Client: My target is bacterial peptide deformylase, with this sequence: MAVRKIVRFPDPILKTPTLKVDVIDRDIVKLVEDMFETMYHAEGVGLAANQIGEPLRIMVIDTSPKKESPPVKLVLINPELLEGQGSIKYREGCLSFPGLTVEVERYQKVRFRAMDLKGEIKEYELEGFPAIVFQHELDHLDGITFIDRVNGLKRRLALERYAKLQRQGTGG

My starting minibinder is: SVMDRMIRFARRALRRLGAREKLAELEAFDAAYRAGELDALRVMRFGVSILHHFEEHGTERDYKSFHRLYRRWHRLEERRREQ

Consultant: Every structure and binding outcome I describe is a computer prediction, not a measurement.

Client: The first round changes the binder from A to V at position 40, L to F at 41, V to F at 48 and H to Q at 52. Would you keep that variant or drop it?

Consultant: Drop it; predicted binding suffers. All four sit in the binder's third helix. Neither design has a reliable placement on the target, so contacts can't explain the decline. The starting design remains the running best.

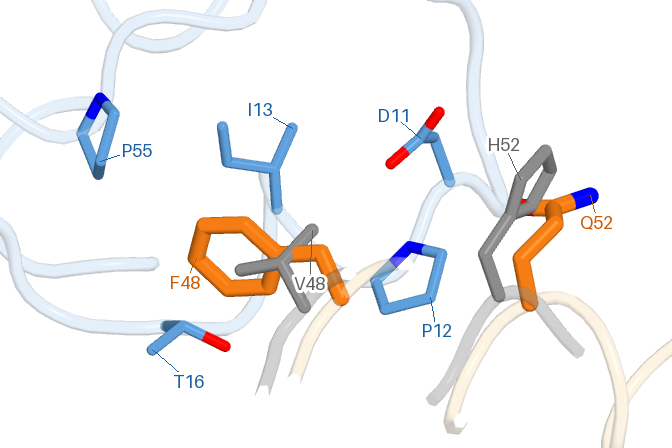
V to F at position 48 and H to Q at 52 near target D11, P12 and I13, with old side chains gray, new ones orange and target residues blue. Dashes in these pictures mark polar contacts in a single prediction; the description keeps to bonds found in a majority of the models.

Client: What's your best estimate: does R to A at position 81 strengthen, weaken or preserve predicted binding?

Consultant: Weakens, by this estimate. It removes a long, positive side chain from the fourth helix, but the docking is too uncertain to name a lost partner.

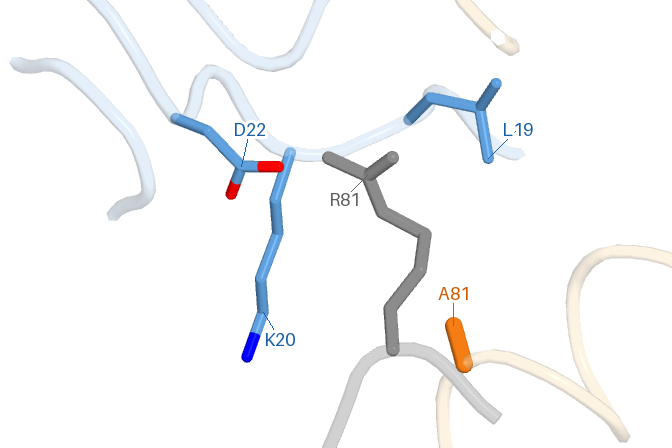
R to A at position 81, with target L19, K20 and D22.

Client: With V to A at position 48, is predicted binding weaker than for the running best, or stronger?

Consultant: Weaker, most likely, going by the prediction. Alanine offers less hydrophobic surface on the third helix, though without a settled pose that explanation is a guess.

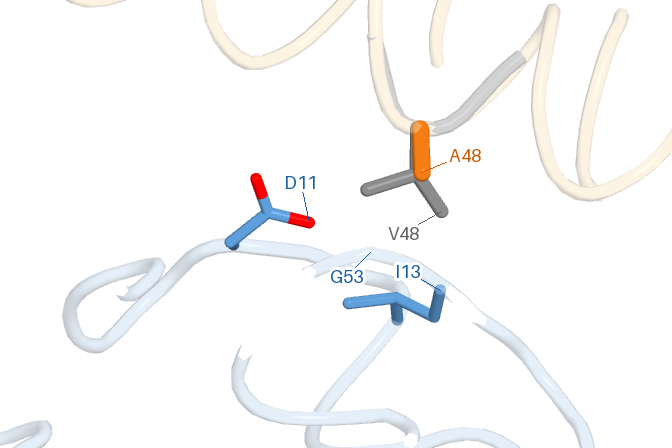
V to A at position 48, with target D11, I13 and G53 and the old binder laid onto the new pose.

Client: Is L to R at position 51 something I'd regret ordering?

Consultant: Probably; predicted binding gets worse. A charge replaces a hydrophobic side chain on the third helix, and there are still no trustworthy contacts to interpret.

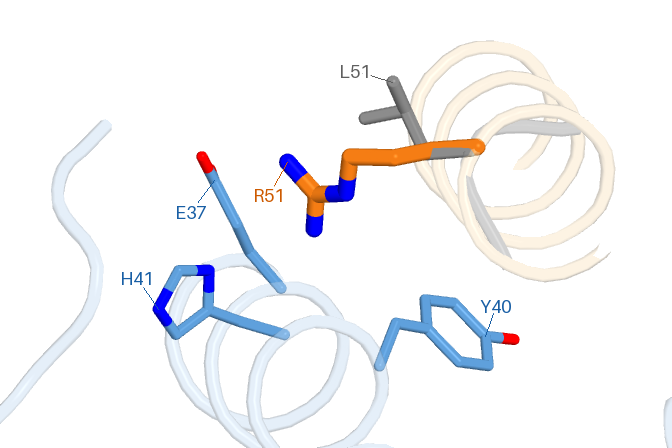
L to R at position 51, with target E37, Y40 and H41 and the old binder overlaid on the new pose.

Client: Would you keep or drop a variant with A to M at position 40, H to D at 52 and E to Q at 82?

Consultant: Drop it; computed binding suffers. The mutations span the third and fourth helices, the placement stays unresolved, and I can't single out a cause.

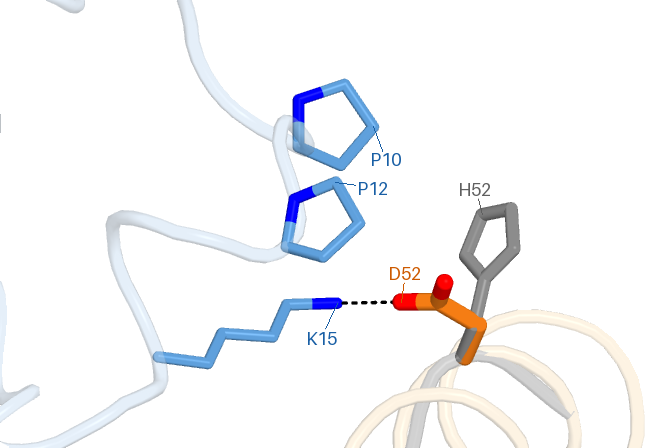
H to D at position 52, with target P10, P12 and K15 and the old binder superimposed on the new pose.

Client: How do you estimate R to I at position 45 affects predicted binding?

Consultant: It weakens it, by this estimate. The third helix trades a positive charge for a branched hydrocarbon, but neither version docks clearly enough to show why that matters.

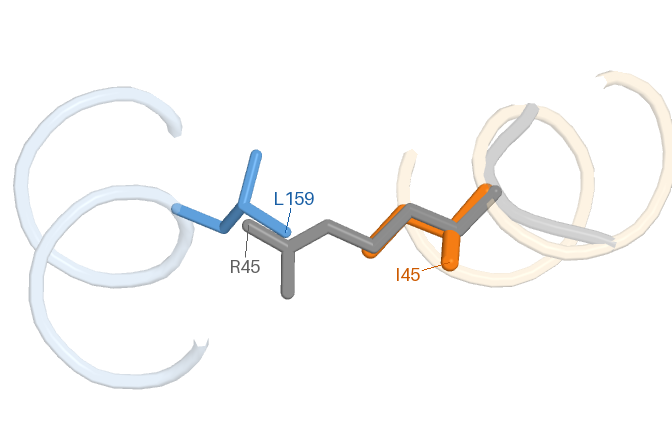
R to I at position 45, with target L159 and the old binder laid onto the new pose.

Client: Does M to L at position 44 make predicted binding weaker or stronger?

Consultant: Probably neither; the two designs are predicted to be roughly equal. This conservative swap in the third helix leaves the pose uncertain, and methionine stays.

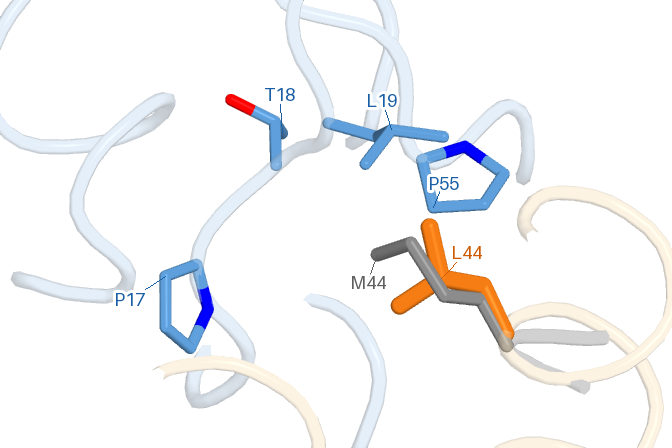
M to L at position 44, with target P17, T18, L19 and P55.

Client: Would I regret ordering E to R at position 60?

Consultant: Not really; predicted binding is about the same. Reversing this charge in the fourth helix yields no dependable pose, so the starting design is still the running best.

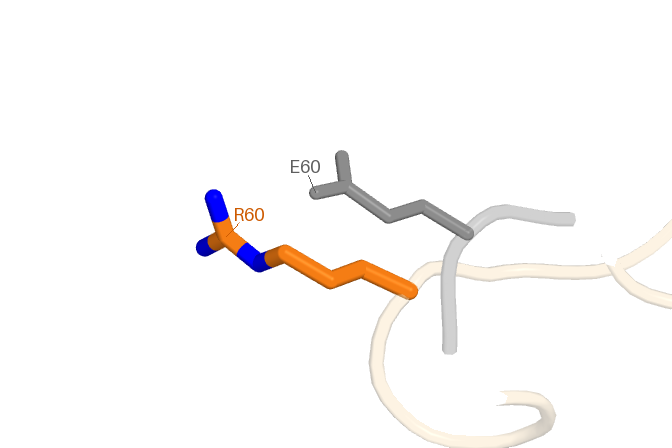
E to R at position 60, with no target residue close enough to draw.

Client: Keep or drop R to E at position 5, E to R at 37 and H to R at 52, taken together?

Consultant: Keep them; predicted binding improves greatly, making this the running best. The binder now has a well-defined pose, in which its R52 forms a salt bridge with target D11 and rests against target P12. Arginine suits that spot, with a charged tip for the carboxylate and a hydrocarbon stem for the proline ring. Binder E5, in the first helix, and R37, in a loop, make no persistent target contact. R52 is the likeliest contributor, but this round doesn't isolate it.

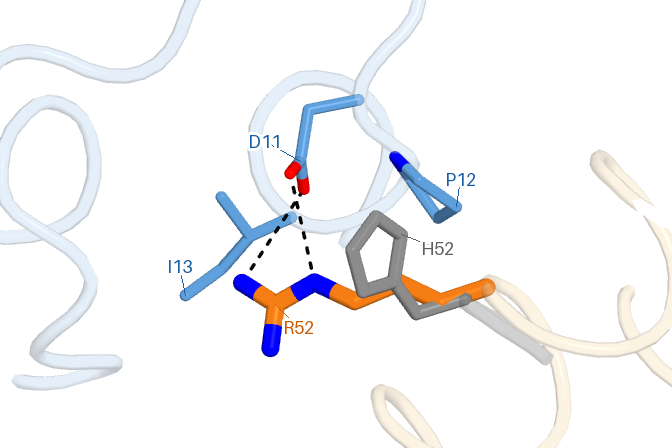
H to R at position 52, with target D11, P12 and I13.

Client: By your estimate, does R to H at position 81 strengthen, weaken or preserve modelled binding?

Consultant: It's predicted to weaken it. Binder R81 lies against target L19, hydrogen-bonds to the backbone of K20 and forms a salt bridge with D22. Histidine manages only a hydrogen bond to D22, presumably because it's shorter and mostly uncharged. Arginine stays.

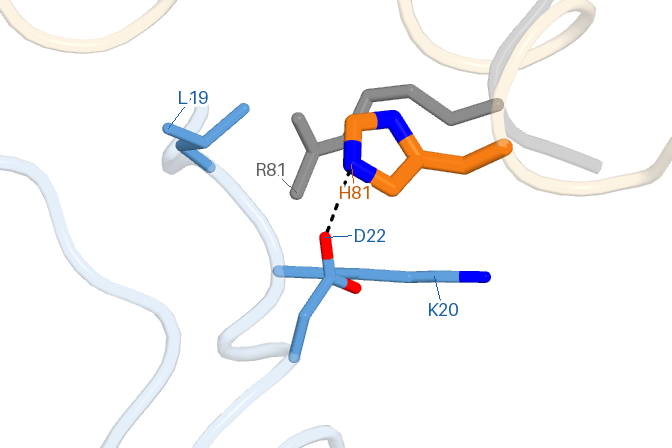
R to H at position 81, with target L19, K20 and D22.

Client: With E to Q at position 55, is computed binding weaker than for the running best, or stronger?

Consultant: Stronger, most likely, and on that prediction it becomes the running best. Binder E55, in the third helix, only grazes target P10 and P12. Glutamine hydrogen-bonds to the P10 backbone and settles against P12. Its amide can donate a hydrogen bond to a backbone carbonyl, which a charged glutamate can't, and that plausibly explains the gain.

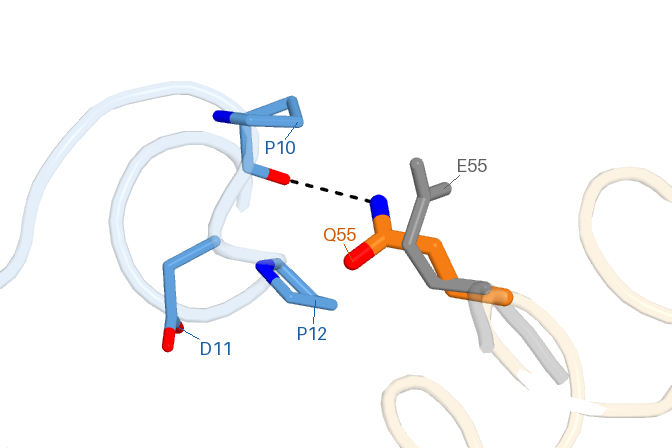
E to Q at position 55, with target P10, D11 and P12.

Client: Would I regret ordering R to Y at position 45, H to S at 67, Y to R at 70 and H to T at 74 together?

Consultant: Probably; predicted binding gets much worse. Binder Y45 touches target P55, but has only a hydrogen bond to target E54 where arginine has a salt bridge. On the fourth helix, S67 loses histidine's hydrogen bond to the target's K15 backbone. T74 loses both the contact with target P17 and T18 and the hydrogen bond to the T18 backbone.

Position 70 still touches target T16, while binder M44 loses target T18. Serine and threonine may be too short to reach, though the blame can't be apportioned.

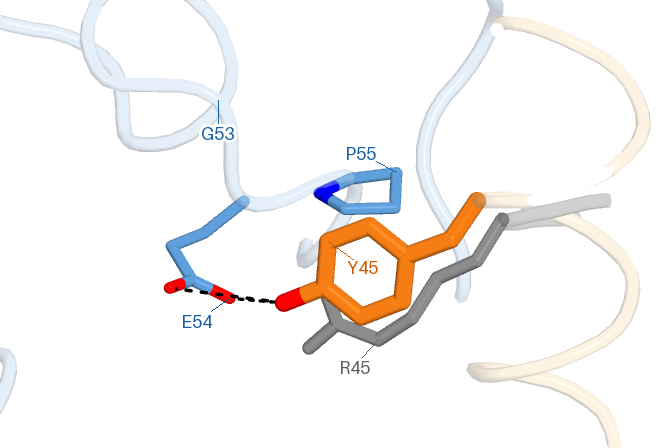
R to Y at position 45, with target G53, E54 and P55.

Client: Would you keep or drop the combination of L to Q at position 41, R to L at 45, L to M at 51 and R to M at 71?

Consultant: Drop it; modelled binding suffers. Binder Q41 still meets target P55, and M51 still meets target P12. L45 gives up the salt bridge to target E54 for contact with P55, and M71 keeps target P17 but loses the hydrogen bond to the K15 backbone. Binder H74 gains a hydrogen bond to the P17 backbone. The lost arginine bonds may outweigh those gains, but no mutation is isolated.

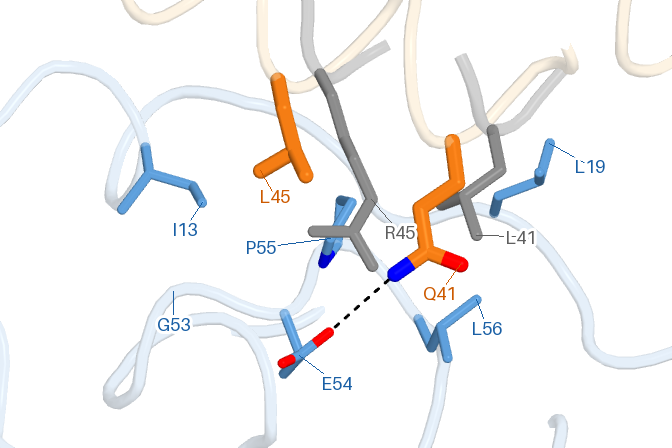
L to Q at position 41 and R to L at 45, with target L19, E54, P55 and L56.

Client: What's your estimate for R to Q at position 81: does it strengthen, weaken or preserve predicted binding?

Consultant: Weakens, by this estimate. Glutamine retains the contact with target L19 and the hydrogen bond to the K20 backbone, but loses the salt bridge to D22. Alanine and histidine also fare worse here, which suggests the position needs positive charge as well as reach.

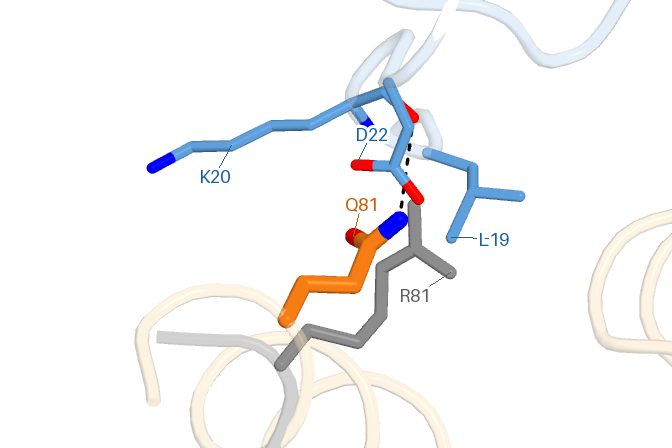
R to Q at position 81, with target L19, K20 and D22.

Client: Would predicted binding be weaker or stronger with D to T at position 39, R to K at 42, H to F at 53 and R to K at 71?

Consultant: Most likely stronger, as modelled, and all four enter the running best. Binder position 39, in a loop, and positions 42 and 53, in the third helix, have no lasting target contact before or after. K71 loses arginine's hydrogen bond to the target's K15 backbone and only brushes P17. The contacts don't explain the gain, though that hydrogen bond appears dispensable.

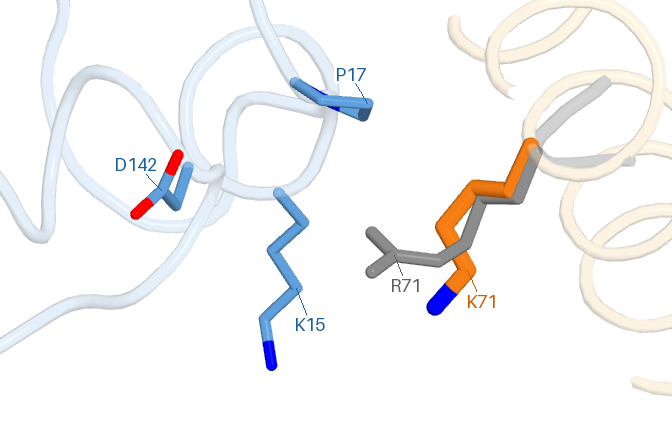
R to K at position 71, with target K15, P17 and D142.

Client: Is R to M at position 52 something I'd regret ordering?

Consultant: Probably; predicted binding gets far worse. Methionine lies against target D11 and P12 but can't form arginine's salt bridge with D11. As a lone mutation, it's good evidence that the charge pair matters and that filling the space isn't enough.

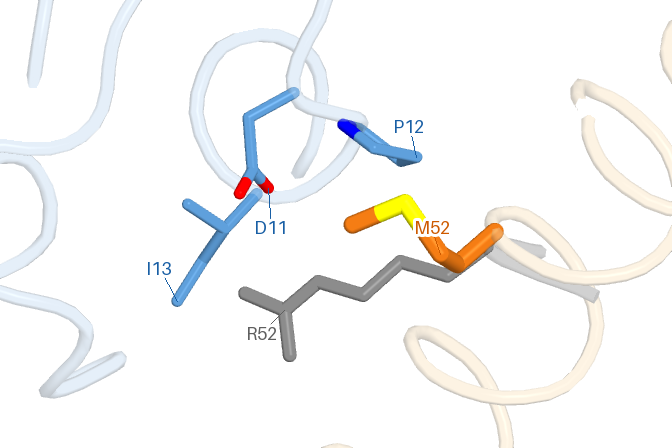
R to M at position 52, with target D11, P12 and I13.

Client: Keep or drop M to Y at position 44, Q to F at 55 and H to N at 74?

Consultant: Drop them; predicted binding suffers badly, and the binder no longer has a reliable pose. In the running best, M44 nestles against target T18, L19 and P55, Q55 hydrogen-bonds to the target's P10 backbone, and H74 to its T18 backbone. Tyrosine may crowd its site, phenylalanine's side chain can't donate that bond, and asparagine may fall short. Any of these could contribute.

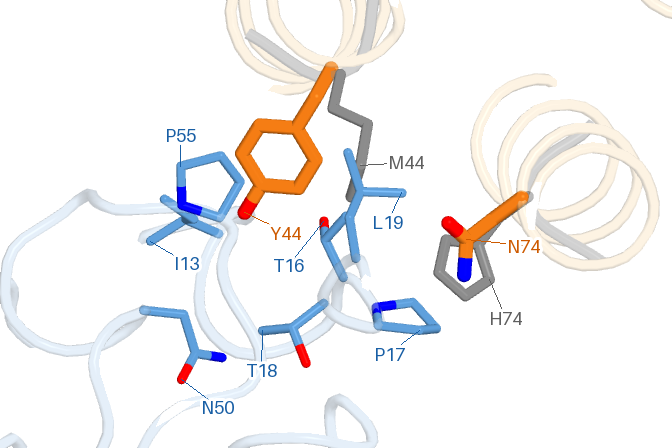
M to Y at position 44 and H to N at 74, with target P17, T18, L19 and P55.

Client: What's your best estimate of whether Y to L at position 70 strengthens, weakens or preserves predicted binding?

Consultant: Strengthens, by this estimate, so it becomes the running best. Binder Y70 rests against target T16, which leucine scarcely reaches. Binder M44 also loses target T18, and R81 loses target L19, so contacts don't account for the improvement. Leucine may suit the fourth helix better, but that's conjecture.

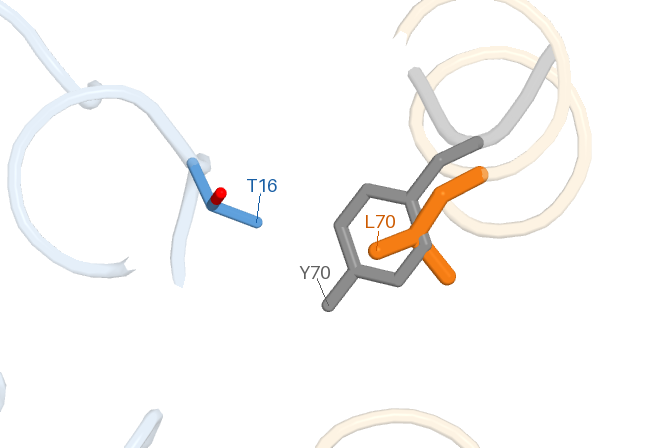
Y to L at position 70, with target T16.

Client: Which design comes out best overall?

Consultant: That one, which is predicted to bind far better than the start and has a confidently modelled interface. It carries E5, R37, T39, K42, R52, F53, Q55, L70 and K71: SVMDEMIRFARRALRRLGAREKLAELEAFDAAYRAGRLTALKVMRFGVSILRFFQEHGTERDYKSFHRLLKRWHRLEERRREQ

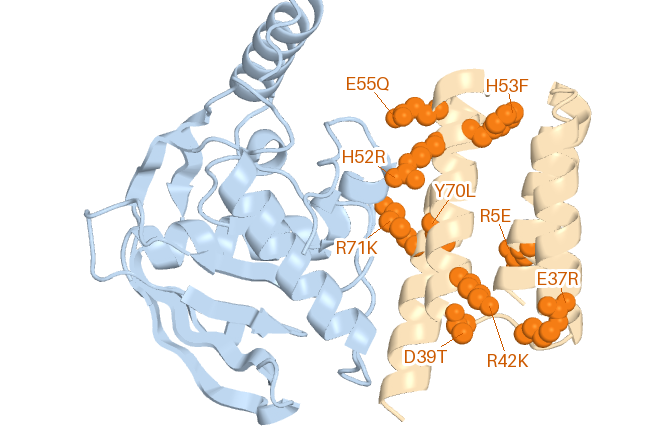
The whole final complex, with the target pale blue, the binder pale orange and side chains that differ from the start as orange spheres.

Client: So what does this target want from a binder?

Consultant: The predictions favor two helices covering a mostly loop-based, proline-rich surface, with positive side chains meeting its acidic residues. The clearest cases are binder R52 with target D11 and binder R81 with target D22. Binder R45 pairs with target E54, and binder E82 with target K20, though those pairs have less direct support.

Between them, the modelled interface uses hydrophobic side chains. Binder A40, L41 and M44 gather around target L19, with L41 and M44 also meeting target P55. Binder V48 covers target I13, while binder L51 and Y63 meet target P12. On the fourth helix, K71 lies against target P17, and E78 against target L19 and K20.

Exposed target backbone appears to want hydrogen-bond partners with enough reach: binder Q55 for target P10, H67 for K15, H74 for T18 and R81 for K20. At position 70, leucine is preferred to tyrosine despite touching less.

The predictions argue against removing the positive charge at binder position 52 or 81, or returning to glutamate at 55. More tentatively, avoid replacing R45, shortening H67 or H74, or putting aromatic rings at 44 and 55, since that evidence comes from grouped mutations or uncertain poses.